User: The target is an XRE family transcriptional regulator from Bacillota.

Target sequence: MLGTRIAALRREAGLSQAELAQRLQVSPSALGMYEQERREPSMQTLVKLSRELGVTTDYLLTGTPAEKERAELEEMLLGRIRAADQRLEQRRERPFSREELAVLFAAMLMEE

Starting antibody Fv: VH: QVQLKQSGAELVRPGASVKLSCKASGYTSTNLIINWLKKRPGQGLEWIARINVDSGILYYNENFKDKATLTAEKSSSNVYMQLSSLTSEDSAVYFCARTDFVSGPHETTILDVWGTGTTVTVSS VL: DIVMTQSQKFMSTSGGDRVSITCKTSQNVSNYVAWFQQKPGQSPKLLIYSASTRFTGVSDRFTGSGSGTEFIFTISYAQSEDLADYFCHQNSQLPLTFGAGTKLELK

Predicted structure:
């Protein structure tokens, strides 16, 4: 559930409701309502939540760890690019951005 | 009952680095969240950074992000802070302290358990 | 950053009197203020959080009040074991910030 995921991620970050609310530019009361599922955050607030808590909006809404799926896709794409260009040997420690994935996907499409 | 044990006093030369440790014992919760703070005479405590030992999630005070680096050993519940490029301004007592959550109208945090502090003296 | 100002660097007591320490903030922090006691050579001890809530095991001689930008910490009957440094702290936002402290001394 969205509210419990928000609260769990906030606690994992070590943030009080006031500290996270300040970063979201909402009141602590509003954040409390989001976490208790008494009010749904706006789409703008969901985007801020994903940025502040380091997860995708899909994870917030569904609970499916899109980062795991992205990491698996990143490994597959990077493997194909390494086969085409042996100079790319970097180990990736964090999820790729949308821009980085677009570049990797474009490179994969050019491989034949 | 959680206790935080800090490493002993350090006397270091300008330009060197030092690595301070904070070991938690008696910890049973799923998230151990440790802060580092600096105290110089006549000044208030300065918050340096916070780390969740279990997840590795970090927050730095912008004023310290080029000075301090936090790391953790999850298996031993050790947190480390490395201070680089030391100057006389870095001579201080450094504390570690646990963040814990408390209920109320809004869930907030407290700094309820503190280490005993580590004195760092940067010589001339 | 939110500045926490304790205008009194020192306070004196004869024992048994009421002592009040003021903390002012540069921004509204609602009730997100804590008070700490620190004795020489010791680590800080949490006394009050959320402006007025006593931490577990803290004597009811210690009280806190205020909201917004002005906060008051009070010792109702000062005793010799209360001779210490007292400082305020805000956790409304990161970075966490602290007052410079007020030292309670014997007259």
């Amino acid at each position: 559930m969205l509210g419990t995921r928000i609260a769990a991620l906030r606690r994992e970050a070590g943030l009080s409701q006031a500290e996270l609310a300040q970063r979201l530019q909402v009141s602590p009361s509003a954040l409390g309502m989001y976490e208790q599922e008494r009010r749904e955050p706006s789409m703008q607030t969901l985007v801020k939540l994903s940025r502040e808590l380091g997860v995708t909006t899909d994870y917030l809404l569904t609970g499916t760890p899109a980062e795991k799926e992205r990491a698996e896709l990143e490994e597959m794409l990077l493997g194909r690019i390494r086969a085409a260009d042996q100079r790319l040997e970097q180990r990736r420690e964090r999820p790729f951005s949308r821009e980085e994935l677009a570049v990797l996907f474009a490179a994969m499409l050019m491989e034949e | 009952q959680v206790q935080l044990k800090q490493s002993g006093a350090e006397l270091v030369r300008p330009g060197a680095s030092v690595k301070l440790s904070c070991k938690a014992s008696g910890y049973t919760s799923t998230n151990l969240i440790i802060n580092w703070l600096k105290k110089r005479p006549g000044q208030g405590l300065e918050w340096i950074a916070r780390i969740n030992v279990d997840s590795g999630i970090l927050y730095y005070n912008e004023n310290f992000k080029d000075k301090a680096t936090l790391t953790a050993e999850k298996s031993s519940s050790n947190v480390y802070m490395q201070l680089s490029s030391l100057t006389s301004e870095d001579s201080a007592v450094y504390f570690c302290a646990r963040t814990d959550f408390v209920s109320g109208p809004h869930e907030t945090t407290i700094l309820d358990v503190w280490g005993t502090g580590t004195t760092v003296t940067v010589s001339s | 950053d939110i500045v926490m100002t304790q205008s009194q660097k020192f306070m004196s007591t004869s024992g048994g009197d009421r002592v009040s320490i003021t903390c002012k903030t540069s921004q509204n922090v609602s009730n997100y203020v804590a008070w700490f006691q620190q004795k020489p050579g010791q680590s800080p001890k949490l006394l009050i959080y959320s402006a007025s809530t006593r931490f577990t095991g803290v004597s009811d001689r210690f009280t806190g009040s205020g909201s917004g930008t002005e906060f008051i910490f009070t010792i109702s009957y000062a005793q010799s074991e209360d001779l210490a440094d007292y400082f305020c702290h805000q956790n409304s936002q990161l970075p966490l910030t602290f007052g410079a402290g007020t030292k309670l001394e014997l007259k």

Expert: All structures and binding changes here are computed by a model, not measured.

User: Numbering sequentially along each chain, with H: for heavy, L: for light and no prefix for the target, is H:S55R with H:E107L and L:S92H a predicted upgrade over the start?

Expert: No, it's a large predicted downgrade, with no reliable pose. The starting design, our reference, has H:Ser55 against Glu12 and L:Ser92 grazing the target. Its H:Glu107, in CDR-H3, forms salt bridges with Arg10 and Arg11. Leucine cannot form those, but three simultaneous swaps leave the cause open.

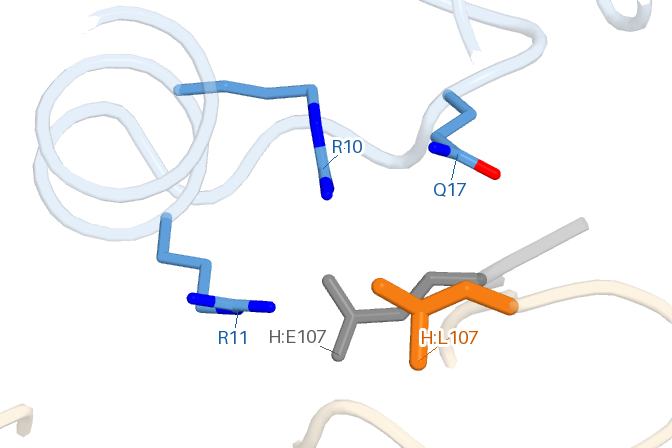
H:E107L overlaid on the reference pose near Arg10, Arg11 and Gln17, with the old side chain gray, the new orange and target residues blue. Dashes in these pictures mark polar contacts in a single prediction; the description keeps to bonds found in a majority of the models.

User: What does L:L96W do to predicted affinity?

Expert: It raises it. In CDR-L3, L:Leu96 only brushes Glu19, whereas tryptophan packs against it and forms a hydrogen bond, which its ring NH can donate. That may explain the gain, although H:Glu107 loses some packing on Arg10. This design becomes the reference.

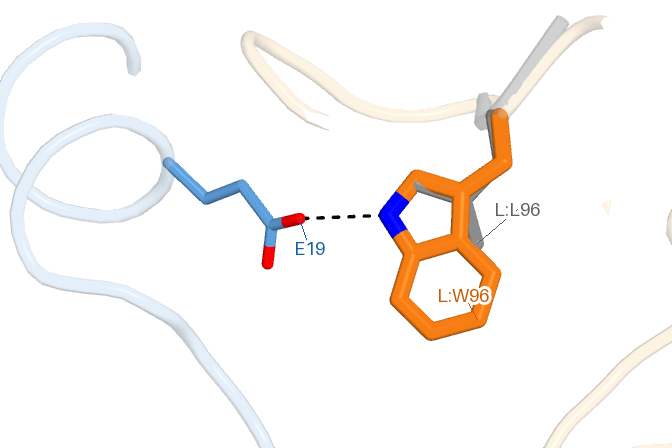
L:L96W beside target Glu19.

User: Does H:E107H represent an improvement in modelled binding?

Expert: No, a large predicted regression. Besides pairing with both arginines, H:Glu107 hydrogen-bonds to Gln17 through its backbone. Histidine yields no dependable pose, plausibly because it is bulkier and lacks the negative charge.

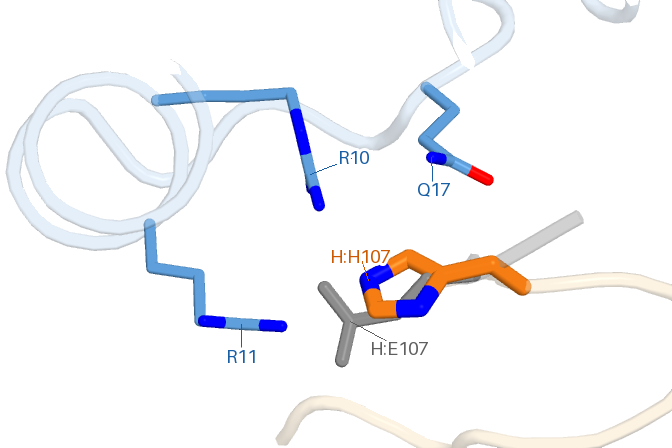
H:E107H overlaid on the reference pose near Arg10, Arg11 and Gln17.

User: Is L:W96A a predicted upgrade over the reference?

Expert: No, it's a sideways move in the model. Alanine gives up the Glu19 contacts, while L:Asn91 gains a backbone hydrogen bond to Ser16 and L:Leu94 packs on Leu15. These may compensate, so tryptophan's hydrogen bond appears dispensable. The reference keeps L:Trp96.

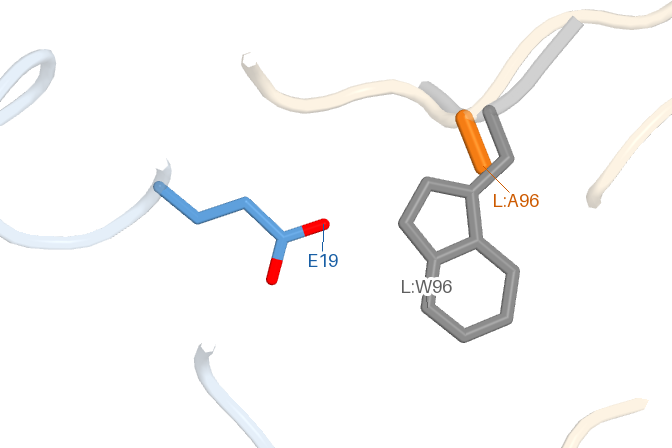
L:W96A beside target Glu19.

User: What does L:Q93L do to computed affinity?

Expert: Nothing meaningful; predicted affinity holds steady. Glutamine and leucine both rest against Gln22, suggesting that this CDR-L3 position accepts polar or nonpolar side chains of similar size. L:Gln93 stays.

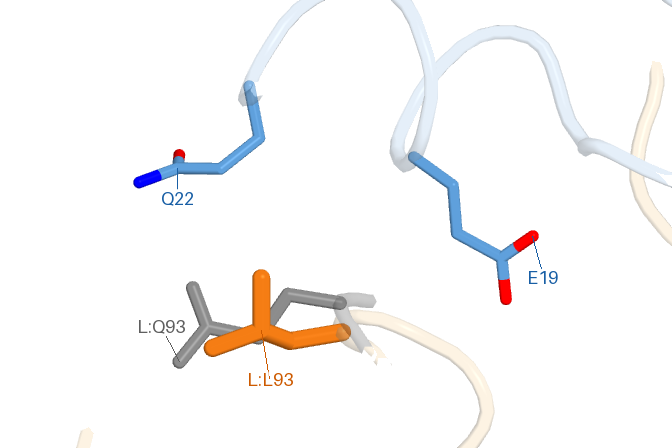
L:Q93L with target Glu19 and Gln22.

User: Does H:I57L improve modelled binding?

Expert: No; predicted binding is neither better nor worse. In CDR-H2, H:Ile57 lies against Glu12 and Ala13. Leucine keeps only Ala13, and H:Ser55 also loses Glu12, so that packing seems to matter little. The reference is unchanged.

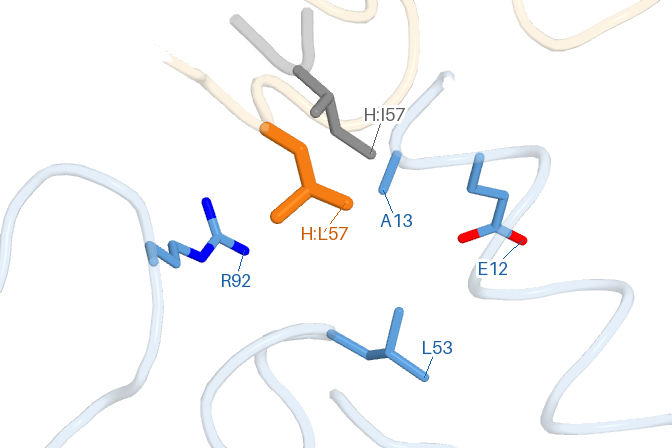
H:I57L with target residues including Glu12 and Ala13.

User: Is H:S55L with H:T99L and H:E107Y a predicted upgrade?

Expert: No, it's a steep predicted downgrade, and the pose is uncertain. In the reference, H:Ser55 touches Glu12, H:Thr99 skims Gly14, and H:Glu107 pairs with the arginines. Losing the glutamate is a likely cause, given the histidine result, but this design cannot separate the swaps.

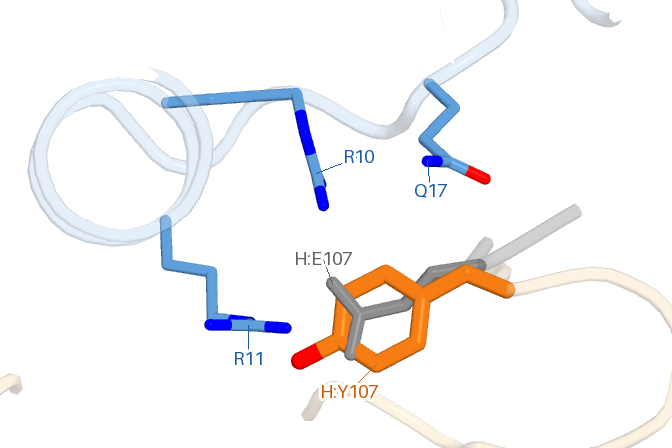
H:E107Y overlaid on the reference pose near Arg10, Arg11 and Gln17.

User: What does H:F101V do to predicted affinity?

Expert: It lowers it sharply. H:Phe101, in CDR-H3, covers Arg11, Gly14 and Leu15, while valine misses Leu15. H:His106 also loses Gln17 and Pro28, and H:Glu107 shifts its packing from Arg11 to Arg10. A new hydrogen bond from H:Thr109 to Glu19 doesn't make up for this. The large ring may help position the whole loop.

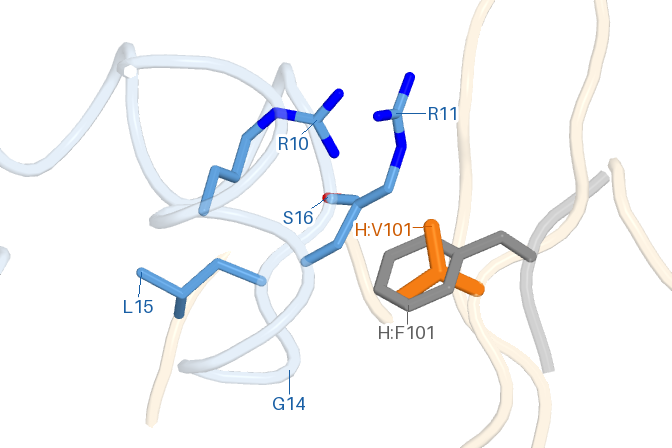
H:F101V with target Arg10, Arg11, Gly14, Leu15 and Ser16.

User: Does H:H106L with H:E107S and L:Y32A improve modelled binding?

Expert: No, it's a predicted regression. H:Leu106 keeps histidine's contacts with Gln17 and Pro28 but loses Ser29. H:Ser107 preserves the backbone hydrogen bonds to Gln17 without either salt bridge, and L:Ala32 gives up tyrosine's packing on Ala18. Any of these losses could contribute, though the design still docks without the glutamate.

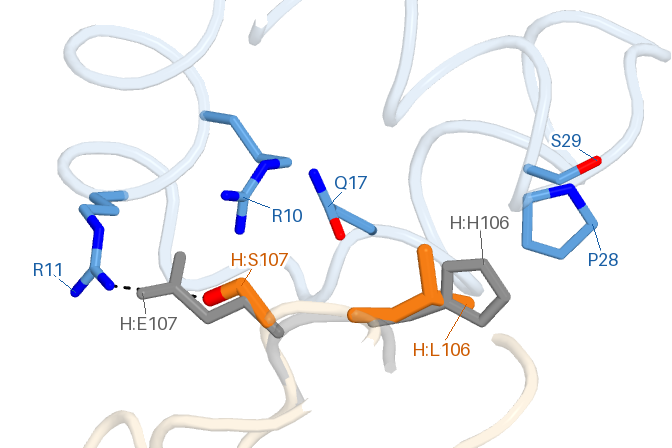
H:E107S and H:H106L with target Arg10, Arg11, Gln17, Pro28 and Ser29.

User: Is H:I57H a predicted upgrade?

Expert: No, the model calls it a sideways move. Like leucine, histidine keeps Ala13 and drops Glu12. Among other shifts, H:Tyr59 gains a hydrogen bond to Arg23, while H:Arg50 loses its salt bridge with Glu19. Position 57 looks tolerant, and the reference stands.

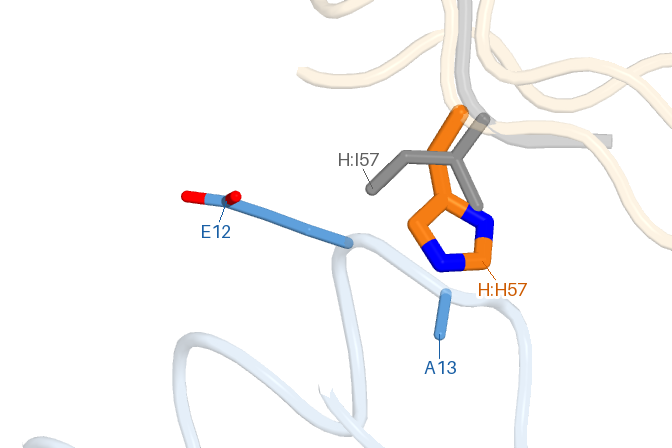
H:I57H with target Glu12 and Ala13.

User: What does H:T99L alone do to computed affinity?

Expert: It raises predicted affinity. H:Thr99, in CDR-H3, hardly reaches Gly14, but the longer leucine packs against it. Glycine has no side chain, so leucine probably fills space over its backbone. The gain comes despite H:Arg50 losing the Glu19 salt bridge and H:Ser55 losing Glu12. This design, carrying L:Trp96 and H:Leu99, is the new reference.

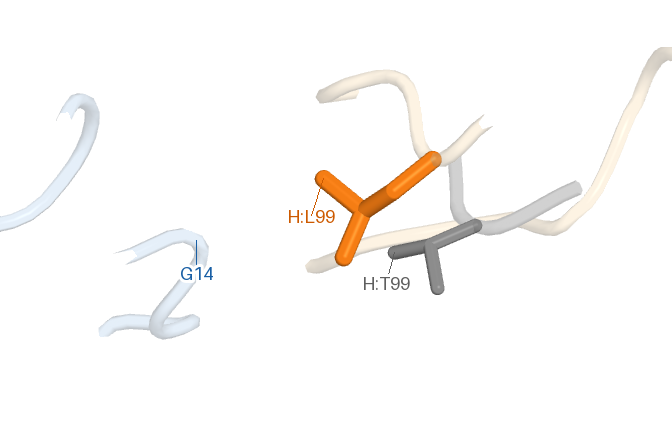
H:T99L beside target Gly14.

User: Does H:I57V with H:Y59L and H:S103P improve modelled binding?

Expert: Yes, it's a predicted improvement. H:Val57 keeps Ala13 but not Glu12, and H:Leu59 covers Ala13 and Leu15 as tyrosine does. Neither serine nor proline at H:103 makes lasting target contact, though proline might stiffen CDR-H3. L:Leu94 picks up Leu15 as H:Phe101 loses it, and L:Gln93 loses a hydrogen bond to Gln22. These contacts don't clearly explain the gain, and no single swap can take credit. All three enter the reference.

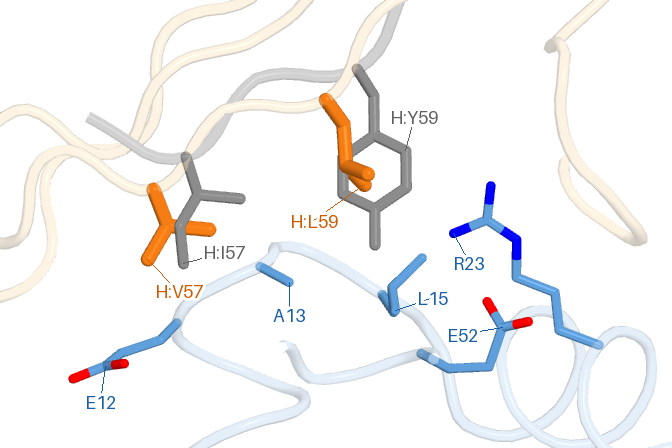
H:Y59L and H:I57V with target residues including Glu12, Ala13, Leu15 and Arg23.

User: Is H:F101N a predicted upgrade?

Expert: No, it's a major predicted downgrade. Phenylalanine packs on Arg11 and Gly14, whereas asparagine only grazes Arg10 and Arg11, and H:His106 again loses Gln17. Since nonpolar valine also fares badly, the ring's size and flat face probably matter.

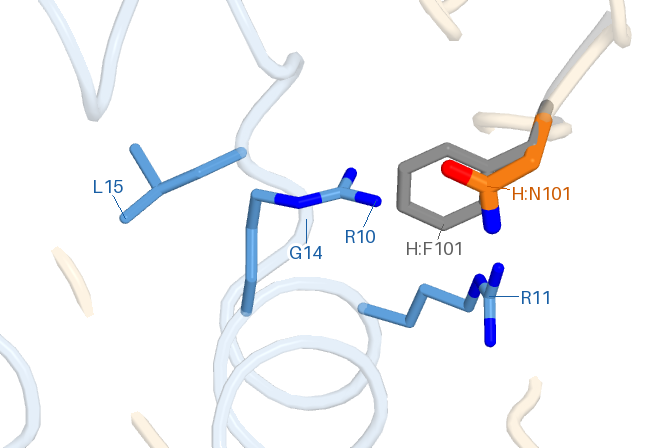
H:F101N with target Arg10, Arg11, Gly14 and Leu15.

User: What does H:E107R do to predicted affinity?

Expert: It lowers it greatly, leaving no credible pose. The swap replaces the negative partner of Arg10 and Arg11 with a positive charge that likely repels them. H:Glu107 stays.

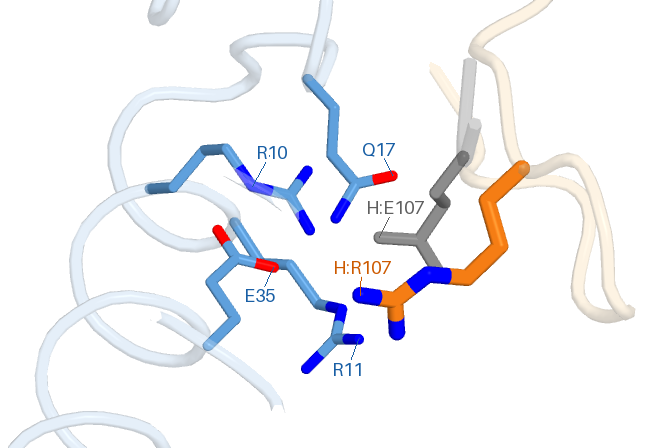
H:E107R overlaid on the reference pose near Arg10, Arg11, Gln17 and Glu35.

User: Which design is best overall?

Expert: The one carrying L:L96W, H:T99L, H:I57V, H:Y59L and H:S103P. It has a confidently modelled interface and is predicted to bind far better than the start.

Final sequence: VH: QVQLKQSGAELVRPGASVKLSCKASGYTSTNLIINWLKKRPGQGLEWIARINVDSGVLLYNENFKDKATLTAEKSSSNVYMQLSSLTSEDSAVYFCARLDFVPGPHETTILDVWGTGTTVTVSS VL: DIVMTQSQKFMSTSGGDRVSITCKTSQNVSNYVAWFQQKPGQSPKLLIYSASTRFTGVSDRFTGSGSGTEFIFTISYAQSEDLADYFCHQNSQLPWTFGAGTKLELK

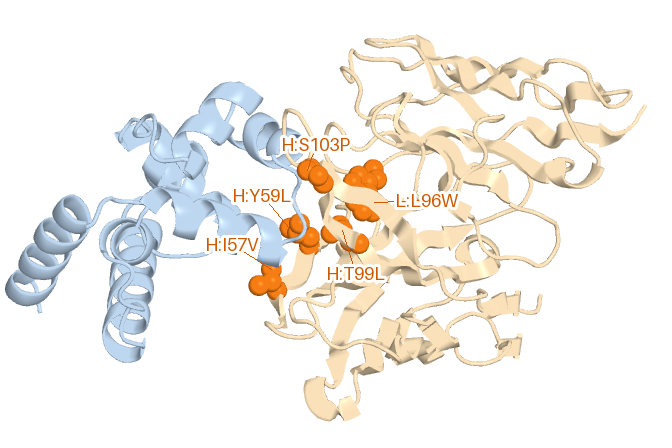
The final complex, with the target pale blue, the binder pale orange and side chains that differ from the start as orange spheres.

User: What does this target want from a binder?

Expert: The predictions favor a CDR-H3 with glutamate at H:107 facing Arg10 and Arg11, its backbone bonded to Gln17. They also favor a large aromatic ring at H:101 over Arg11 and Gly14, and leucine at H:99 against Gly14.

Around that core, H:Arg50 and H:Asn52 hydrogen-bond to the backbone from Glu12 to Gly14, though neither is tested by a swap. Compact nonpolar residues at H:57 and H:59 suit the Ala13 and Leu15 patch, in combination with H:Pro103. Tryptophan at L:96 suits Glu19, although alanine does about as well, and H:57 and L:93 tolerate change.

The predictions argue against shrinking H:Phe101, against bulky neutral or positive replacements for H:Glu107, and against giving up H:His106, H:Glu107 and L:Tyr32 together.